An exposed stretch of β-sheet poses a double chemical problem: a binder has to satisfy any free backbone groups while fitting the side chains that project beside them. On this bacterial DUF4926 domain-containing protein, the site is built from strands and nearby loops that mix hydrophobic, aromatic and basic residues.

Target sequence: MELPCDVLLHNSLIGLKGTAGTLVRINEAGYYEVDLTFGDKTHRVMLPIADTVVIEREPQPAGIEADFEIER

Starting nanobody (VHH): QLQLVESGGGLVQAGGSLRLSCTASGRTFAMGWFRQGPGKEREFVASIIWADGSAYYADSVKGRFTISRDNAKNTLYLQMNSLKSEDTAVYYCAKAPLVIVDDPEDLLKAVDVWGKGTRVTVSS

This is the structural model for those sequences.
Amino acid sequence: MELPCDVLLHNSLIGLKGTAGTLVRINEAGYYEVDLTFGDKTHRVMLPIADTVVIEREPQPAGIEADFEIER
Amino acid sequence: QLQLVESGGGLVQAGGSLRLSCTASGRTFAMGWFRQGPGKEREFVASIIWADGSAYYADSVKGRFTISRDNAKNTLYLQMNSLKSEDTAVYYCAKAPLVIVDDPEDLLKAVDVWGKGTRVTVSS
Repeated sequence: MELPCDVLLHNSLIGLKGTAGTLVRINEAGYYEVDLTFGDKTHRVMLPIADTVVIEREPQPAGIEADFEIER
Repeated sequence: QLQLVESGGGLVQAGGSLRLSCTASGRTFAMGWFRQGPGKEREFVASIIWADGSAYYADSVKGRFTISRDNAKNTLYLQMNSLKSEDTAVYYCAKAPLVIVDDPEDLLKAVDVWGKGTRVTVSS
């Protein structure tokens, strides 16, 4: 995985379900460092590796869009 | 079951010091202190990443307040020095599953567990 890269994030503790972001760094103290957008603002956040699933997203022309809304 | 229990609040004269404590039950990742003064919105004071002790402070308390933790006791501390009347507030311990490093005041939106609060009154 080459960084930075576009990713999809899952973390049920904070409601991230296939949420798009940019993985910037994997911190050796056990964090992912990610740029996430909340509303119209992008934040640099740290997420615990143990509770976060990261799926690398390749920059391909998209024919199918994932639903990023919360589902119950 | 995660619970947050604060202690250490009280009445203190301006220029004085006070140490707040917050004991967590269960696993923690990021914790912090918020405060709410009379007629004001709840505001960020300080936060800490539990694993490495990295700390973030509101500009209004930098140099006067120190956040720290004791892993063995699962306890968060806030050392408040050089207290001013504007520091009068109810102080809340808080836990969050993430840390926002470029805008720590937005951590408020990520808090998932709040303590009941401990009152601090700074008299002049």

Numbering is sequential along each chain and follows no antibody scheme. All structures and outcomes are computed, not measured, and reflect how a structure prediction model rates each variant's interface. Every swap is made in the binder, on the current lead.

## Variant 1: F29R/Y56I

Phe29 lies in CDR1 and Tyr56 at the end of CDR2. Their contacts are unknown, because the starting design cannot be placed reliably on the target. The variant is predicted to bind worse. Its placement is also uncertain, leaving no structural explanation.

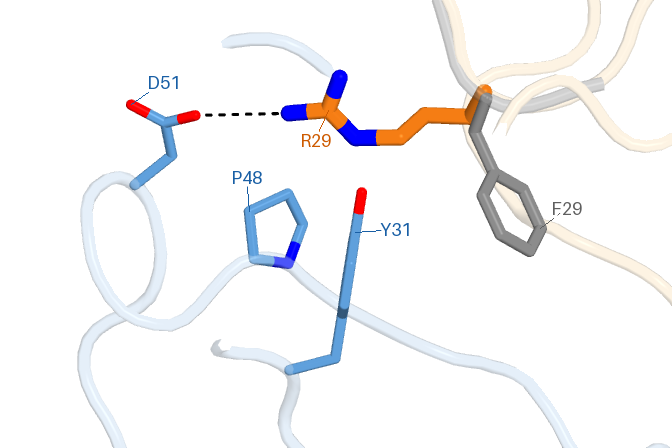
F29R near target Tyr31 and Pro48, with the old binder overlaid on the new pose, the old side chain gray, the new one orange and target residues blue. Throughout, dashed lines are the polar contacts of just the one model drawn; the discussion ignores those that don't recur across predictions.

## Variant 2: F29W/I100D

Phe29 gets a larger ring and Ile100 in CDR3 becomes acidic, again with no known contacts to start from. The predicted effect is negative. No clear binding mode emerges, and the starting design remains the current lead.

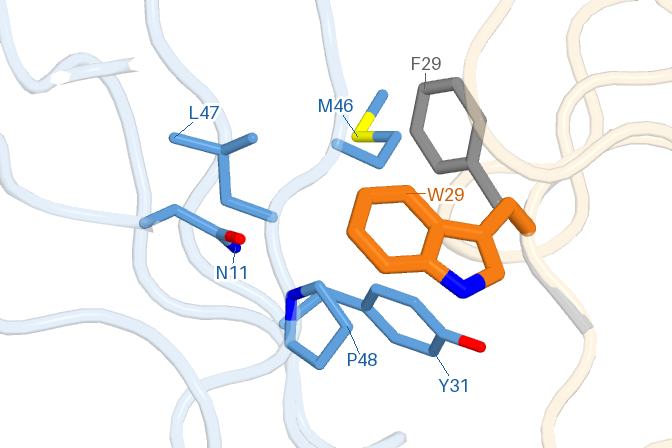
F29W near target Tyr31, Met46 and Pro48, with the old binder overlaid on the new pose.

## Variant 3: A51S/L98F

Ala51 in CDR2 gains a hydroxyl and Leu98 in CDR3 becomes aromatic; neither has a defined partner beforehand. The pair is predicted to boost binding and is carried forward. The binder now takes a definite position, with Phe98 against target Phe38, Val45 and Leu47, and Ser51 grazing target Tyr31. Covering that hydrophobic patch is the likelier cause, though neither swap is tested alone.

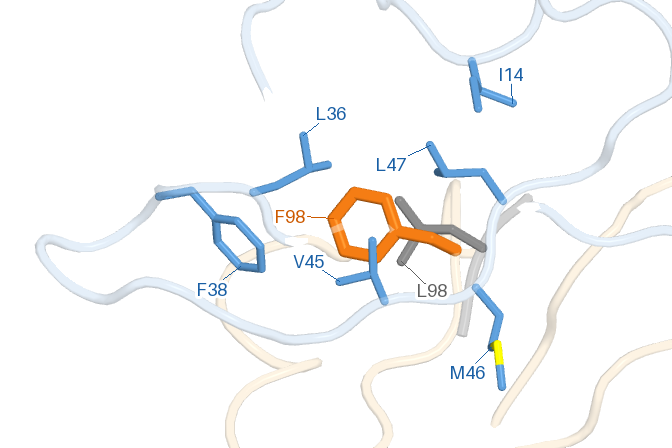
L98F with target Ile14, Phe38, Val45 and Leu47.

## Variant 4: G53D

Gly53 in CDR2, which makes no consistent target contact, becomes aspartate. This is predicted to be harmful, and the docking turns uncertain. The loop may need glycine's flexibility, or may not tolerate another charge beside its own Asp52.

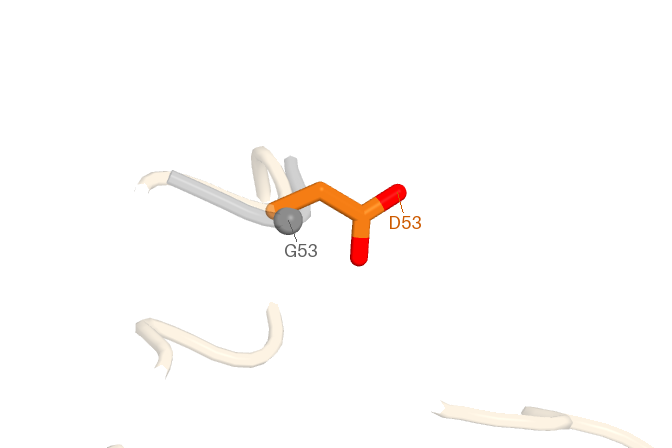
G53D overlaid on the earlier pose, with no target residue close enough to draw.

## Variant 5: D52I/P97I

Isoleucine replaces both Asp52, which hydrogen-bonds to target Tyr31, and CDR3's Pro97, which rests on target Ile14. The swaps are predicted to destabilize the complex. No dependable pose remains; losing either the polar contact or proline's rigidity could be responsible.

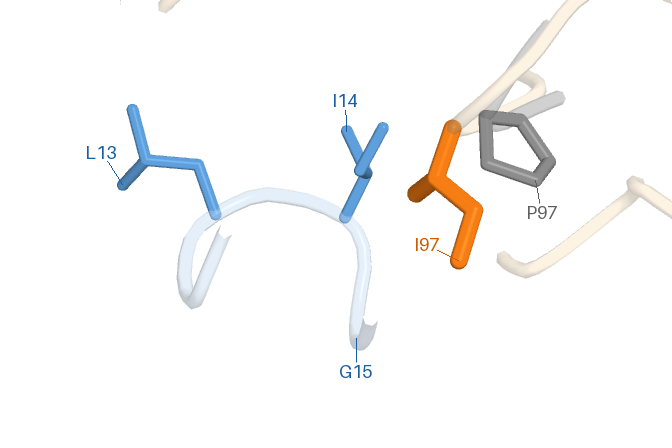
P97I overlaid on the earlier pose, near target Leu13, Ile14 and Gly15.

## Variant 6: F29H

In the current lead, Phe29 lies against target Tyr31, Met46, Leu47 and Pro48. With histidine there, the design is predicted to bind far better and takes the lead.

His29 stays against target Tyr31 and Pro48 and hydrogen-bonds to the tyrosine, suggesting that a compact polar ring suits this spot. Elsewhere, binder Val99 meets target Met46 and binder Lys109 hydrogen-bonds to target His43. Binder Ile49 leaves target Tyr31 and Met46, and binder Asp52 loses its bond to Tyr31.

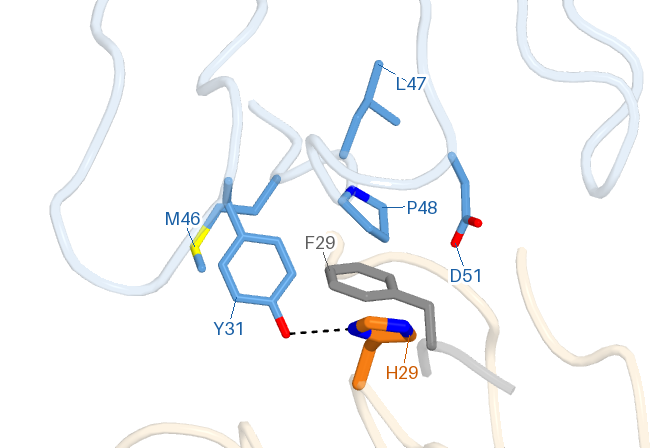
F29H with target Tyr31, Met46, Leu47 and Pro48.

## Variant 7: H29F/L107N

His29, the partner of target Tyr31 and Pro48, reverts to phenylalanine, while Leu107, a CDR3 residue without lasting target contact, becomes asparagine. The predicted effect is positive, and both swaps are kept.

Phe29 and Ile49 recover their earlier contacts and Ser51 hydrogen-bonds to the backbone of target Ala29, while the new Val99 and Lys109 contacts disappear. Only Asn107 distinguishes this design from variant 3, so the gain over that design traces to it, and nothing here shows that phenylalanine beats histidine. Asn107 has no steady partner on the target and may act through loop shape.

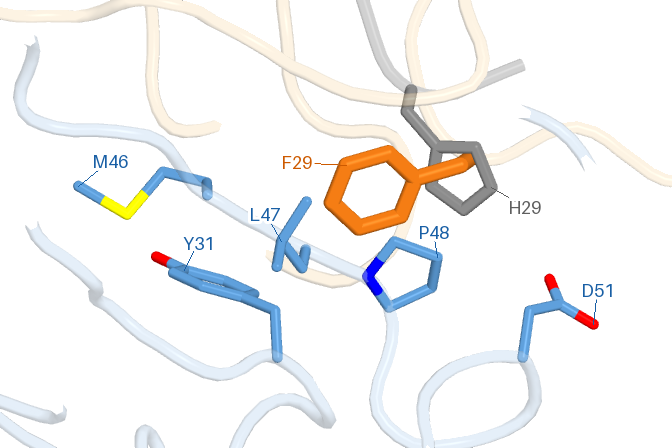
H29F with target Tyr31, Met46, Leu47 and Pro48.

## Variant 8: I49L/I100L/V101M

Ile49 in CDR2 touches target Tyr31 and Met46, and Ile100 touches target His43. Val101 contacts target Arg44 and Met46, pairing its backbone with that of Arg44. Together the swaps are predicted to diminish binding sharply.

Those contacts survive, Leu100 adds target Phe38 and Val45, and Met101 adds target Glu33. However, binder Asp52 loses target Tyr31 and binder Phe29 loses target Leu47. The reshaped side chains may push the other loops out of position.

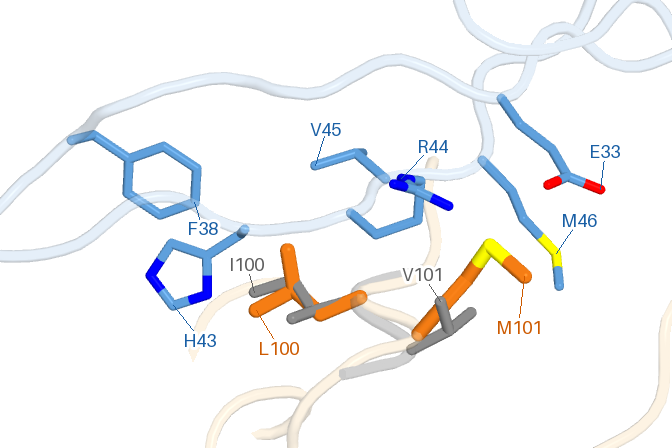
V101M and I100L with target Glu33, Phe38, His43 and Arg44.

## Variant 9: F98I/V99Y

Phe98 covers target Ile14, Phe38, Val45 and Leu47, and Val99 pairs with the backbone of target Met46. Swapping both is predicted to be harmless but no real help, so the current lead stays. Ile98 reaches the same patch except for Phe38, while Tyr99 keeps the backbone bond and leans on Met46. A large aliphatic residue may suffice at 98, or the tyrosine may compensate.

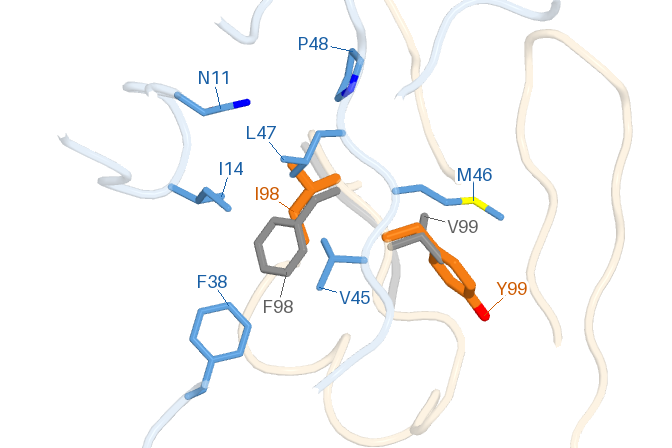
F98I/V99Y with target Ile14, Phe38, Val45, Met46 and Leu47.

## Variant 10: R27L/F98A

Arg27 in CDR1, with no regular target partner, becomes leucine, and Phe98 gives up the ring that covers the hydrophobic patch. The predicted effect is strongly negative. Ala98 reaches only target Ile14. Uncovering target Phe38, Val45 and Leu47 probably explains the drop, although R27L may contribute.

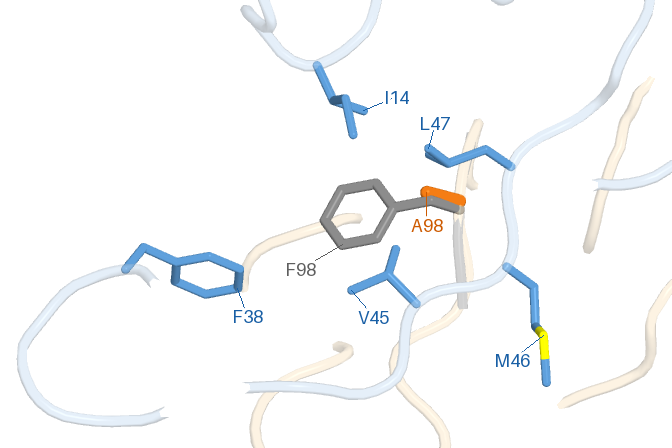
F98A with target Ile14, Phe38, Val45 and Leu47.

## Variant 11: I100M

Ile100, which sits against target His43, becomes methionine. This swap alone is predicted to be very harmful. Met100 keeps His43 and adds target Phe38, so the contacts do not explain the result. One possibility is that β-branched isoleucine better holds CDR3 in an extended shape.

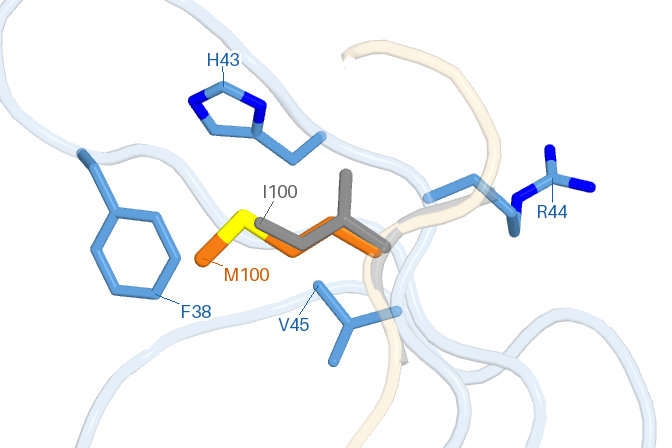
I100M with target Phe38, His43, Arg44 and Val45.

## Variant 12: R27K/F29W

Lysine replaces the unengaged Arg27, and tryptophan replaces Phe29 on target Tyr31, Met46, Leu47 and Pro48. The variant is predicted to bind far worse and can no longer be placed reliably. Since R27K preserves the charge, the bulky indole is the likelier cause.

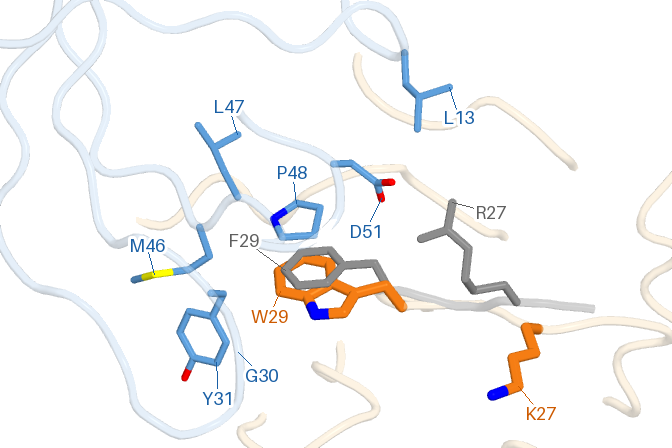
R27K/F29W overlaid on the earlier pose, near target Leu13, Tyr31, Met46 and Pro48.

## Variant 13: F29I

Phe29 alone changes, trading its ring beside target Tyr31 and Pro48 for a branched chain. The swap is predicted to destabilize the complex greatly, and the pose becomes uncertain. Hydrophobicity is apparently not enough here, and a flat shape may matter.

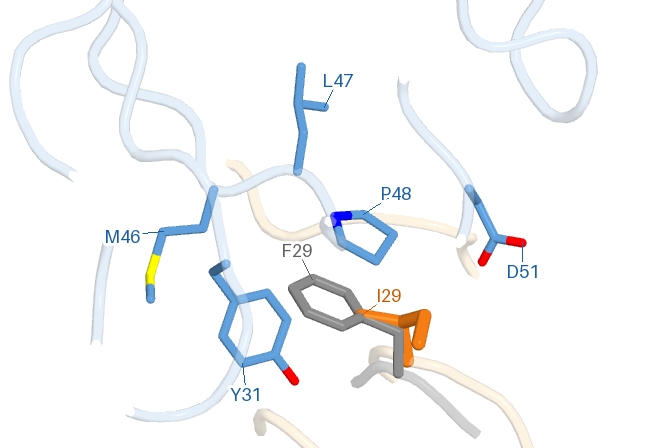
F29I with target Tyr31, Met46, Leu47 and Pro48.

## Variant 14: F29M/Y56W/V99L

These swaps alter Phe29 at the target's Tyr31 patch, Tyr56 with no stable contact, and Val99, the backbone partner of target Met46. Binding is predicted to be much worse, with no trustworthy pose. Losing the ring at 29 would fit variant 13, but the effects cannot be separated.

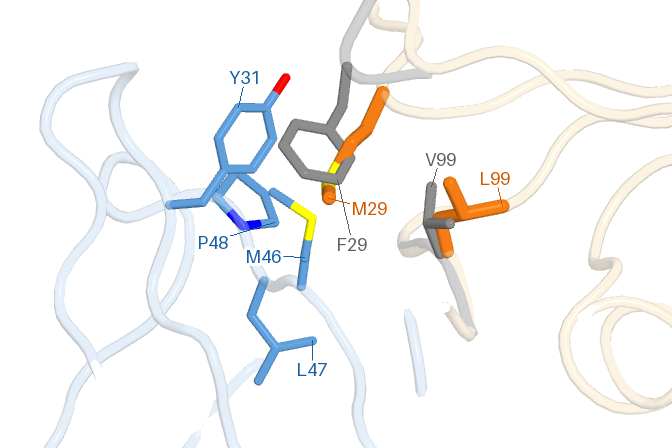
F29M and V99L with target Tyr31, Met46, Leu47 and Pro48.

## Variant 15: R27F/V99T/V101Y

The unengaged Arg27 changes along with Val99 and Val101, which pair with the backbones of target Met46 and Arg44. The combination is predicted to diminish binding severely. The binder has no settled position, so disturbed strand pairing is only a guess at the cause.

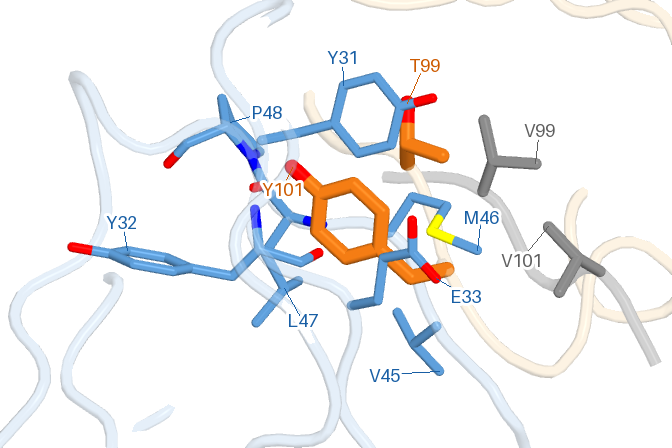
V99T and V101Y overlaid on the earlier pose, near target Tyr31, Glu33, Val45 and Met46.

## Variant 16: F29Y

A hydroxyl is added to Phe29, the ring against target Tyr31, Met46, Leu47 and Pro48. This is predicted to be highly harmful. Tyr29 retains only Tyr31 and Pro48, and binder Asp52 separates from target Tyr31. Histidine fares well with similar losses, so the difference may be that tyrosine is too long and lacks histidine's hydrogen bond.

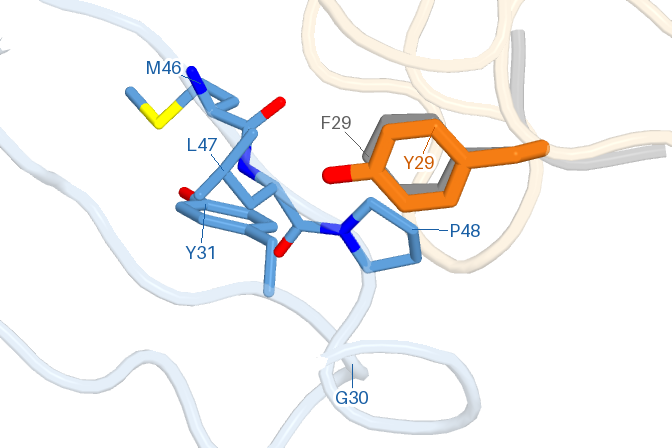
F29Y with target Gly30, Tyr31, Met46 and Pro48.

## Variant 17: A55T/P97R/D103F

Ala55 in CDR2 has no persistent contact. In CDR3, Pro97 touches target Ile14 and Asp103 forms a salt bridge with target Lys41. Swapping all three is predicted to stabilize the complex, and the variant becomes the current lead.

Arg97 spans target Leu13 and Ile14, Phe103 lies against target Lys41 and His43, and binder Asp106 gains a hydrogen bond to His43. Thr55 remains unengaged. Broader packing at both ends of the paired strand plausibly outweighs the lost salt bridge, though no single swap can be credited.

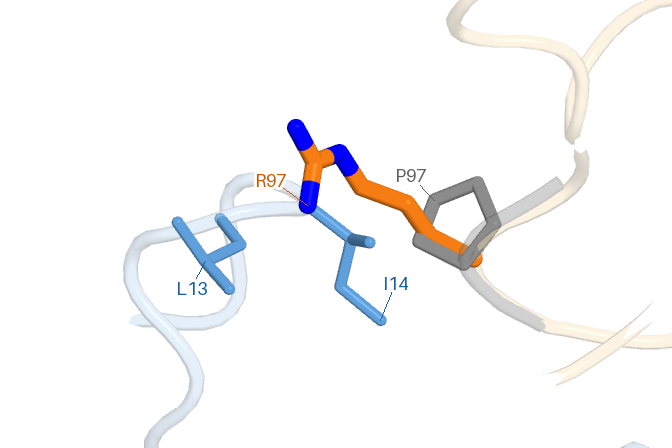
P97R with target Leu13 and Ile14.

## Variant 18: R97N/F103T

Smaller polar residues replace Arg97, on target Leu13 and Ile14, and Phe103, on target Lys41 and His43. The variant is predicted to bind worse. Asn97 keeps only Ile14, and Thr103 keeps only His43, to which it hydrogen-bonds. Binder Asp106 loses its salt bridge to Lys41 and its hydrogen bond to His43. Shorter reach and those lost polar links probably account for the decline.

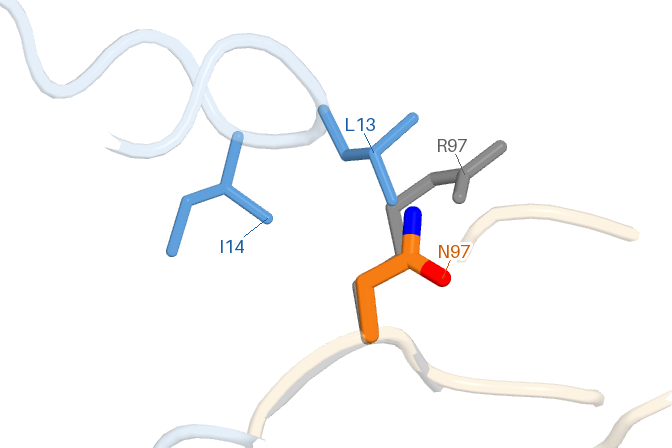
R97N with target Leu13 and Ile14.

## What this target wants

The best design is variant 17, which carries A51S/A55T/P97R/L98F/D103F/L107N and is predicted to bind far better than the start, with a confidently modelled interface.

Final sequence: QLQLVESGGGLVQAGGSLRLSCTASGRTFAMGWFRQGPGKEREFVASIIWSDGSTYYADSVKGRFTISRDNAKNTLYLQMNSLKSEDTAVYYCAKARFVIVDFPEDNLKAVDVWGKGTRVTVSS

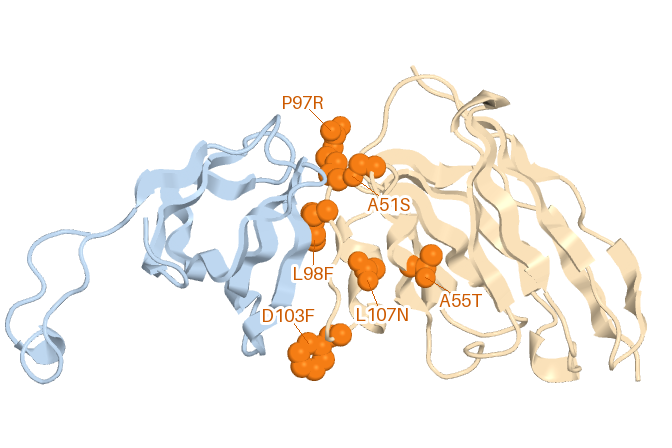
The final complex, with the target pale blue, the binder pale orange and side chains that differ from the start as orange spheres.

The predictions favor a CDR3 that runs alongside the target's strand, with binder Val99 and Val101 bonded to the backbones of target Met46 and Arg44, and isoleucine between them. Binder position 98 does best with a large hydrophobic residue over target Ile14, Val45 and Leu47. On the flanks, binder Arg97 and Phe103 are favored together over short polar residues, with Asp106 engaging target Lys41 and His43.

Around target Tyr31, the predictions favor a compact flat ring at binder position 29, either phenylalanine or histidine. In the final design, binder Ile49 and Asp52 also meet that tyrosine, and Ser51 bonds to the nearby target backbone. Asparagine is preferred to leucine at binder position 107, for reasons the contacts do not reveal.

The swaps to avoid are larger rings or aliphatic chains at 29, aspartate at 53, methionine at 100 and probably a tiny side chain at 98. Touching more of the target does not by itself improve predicted binding.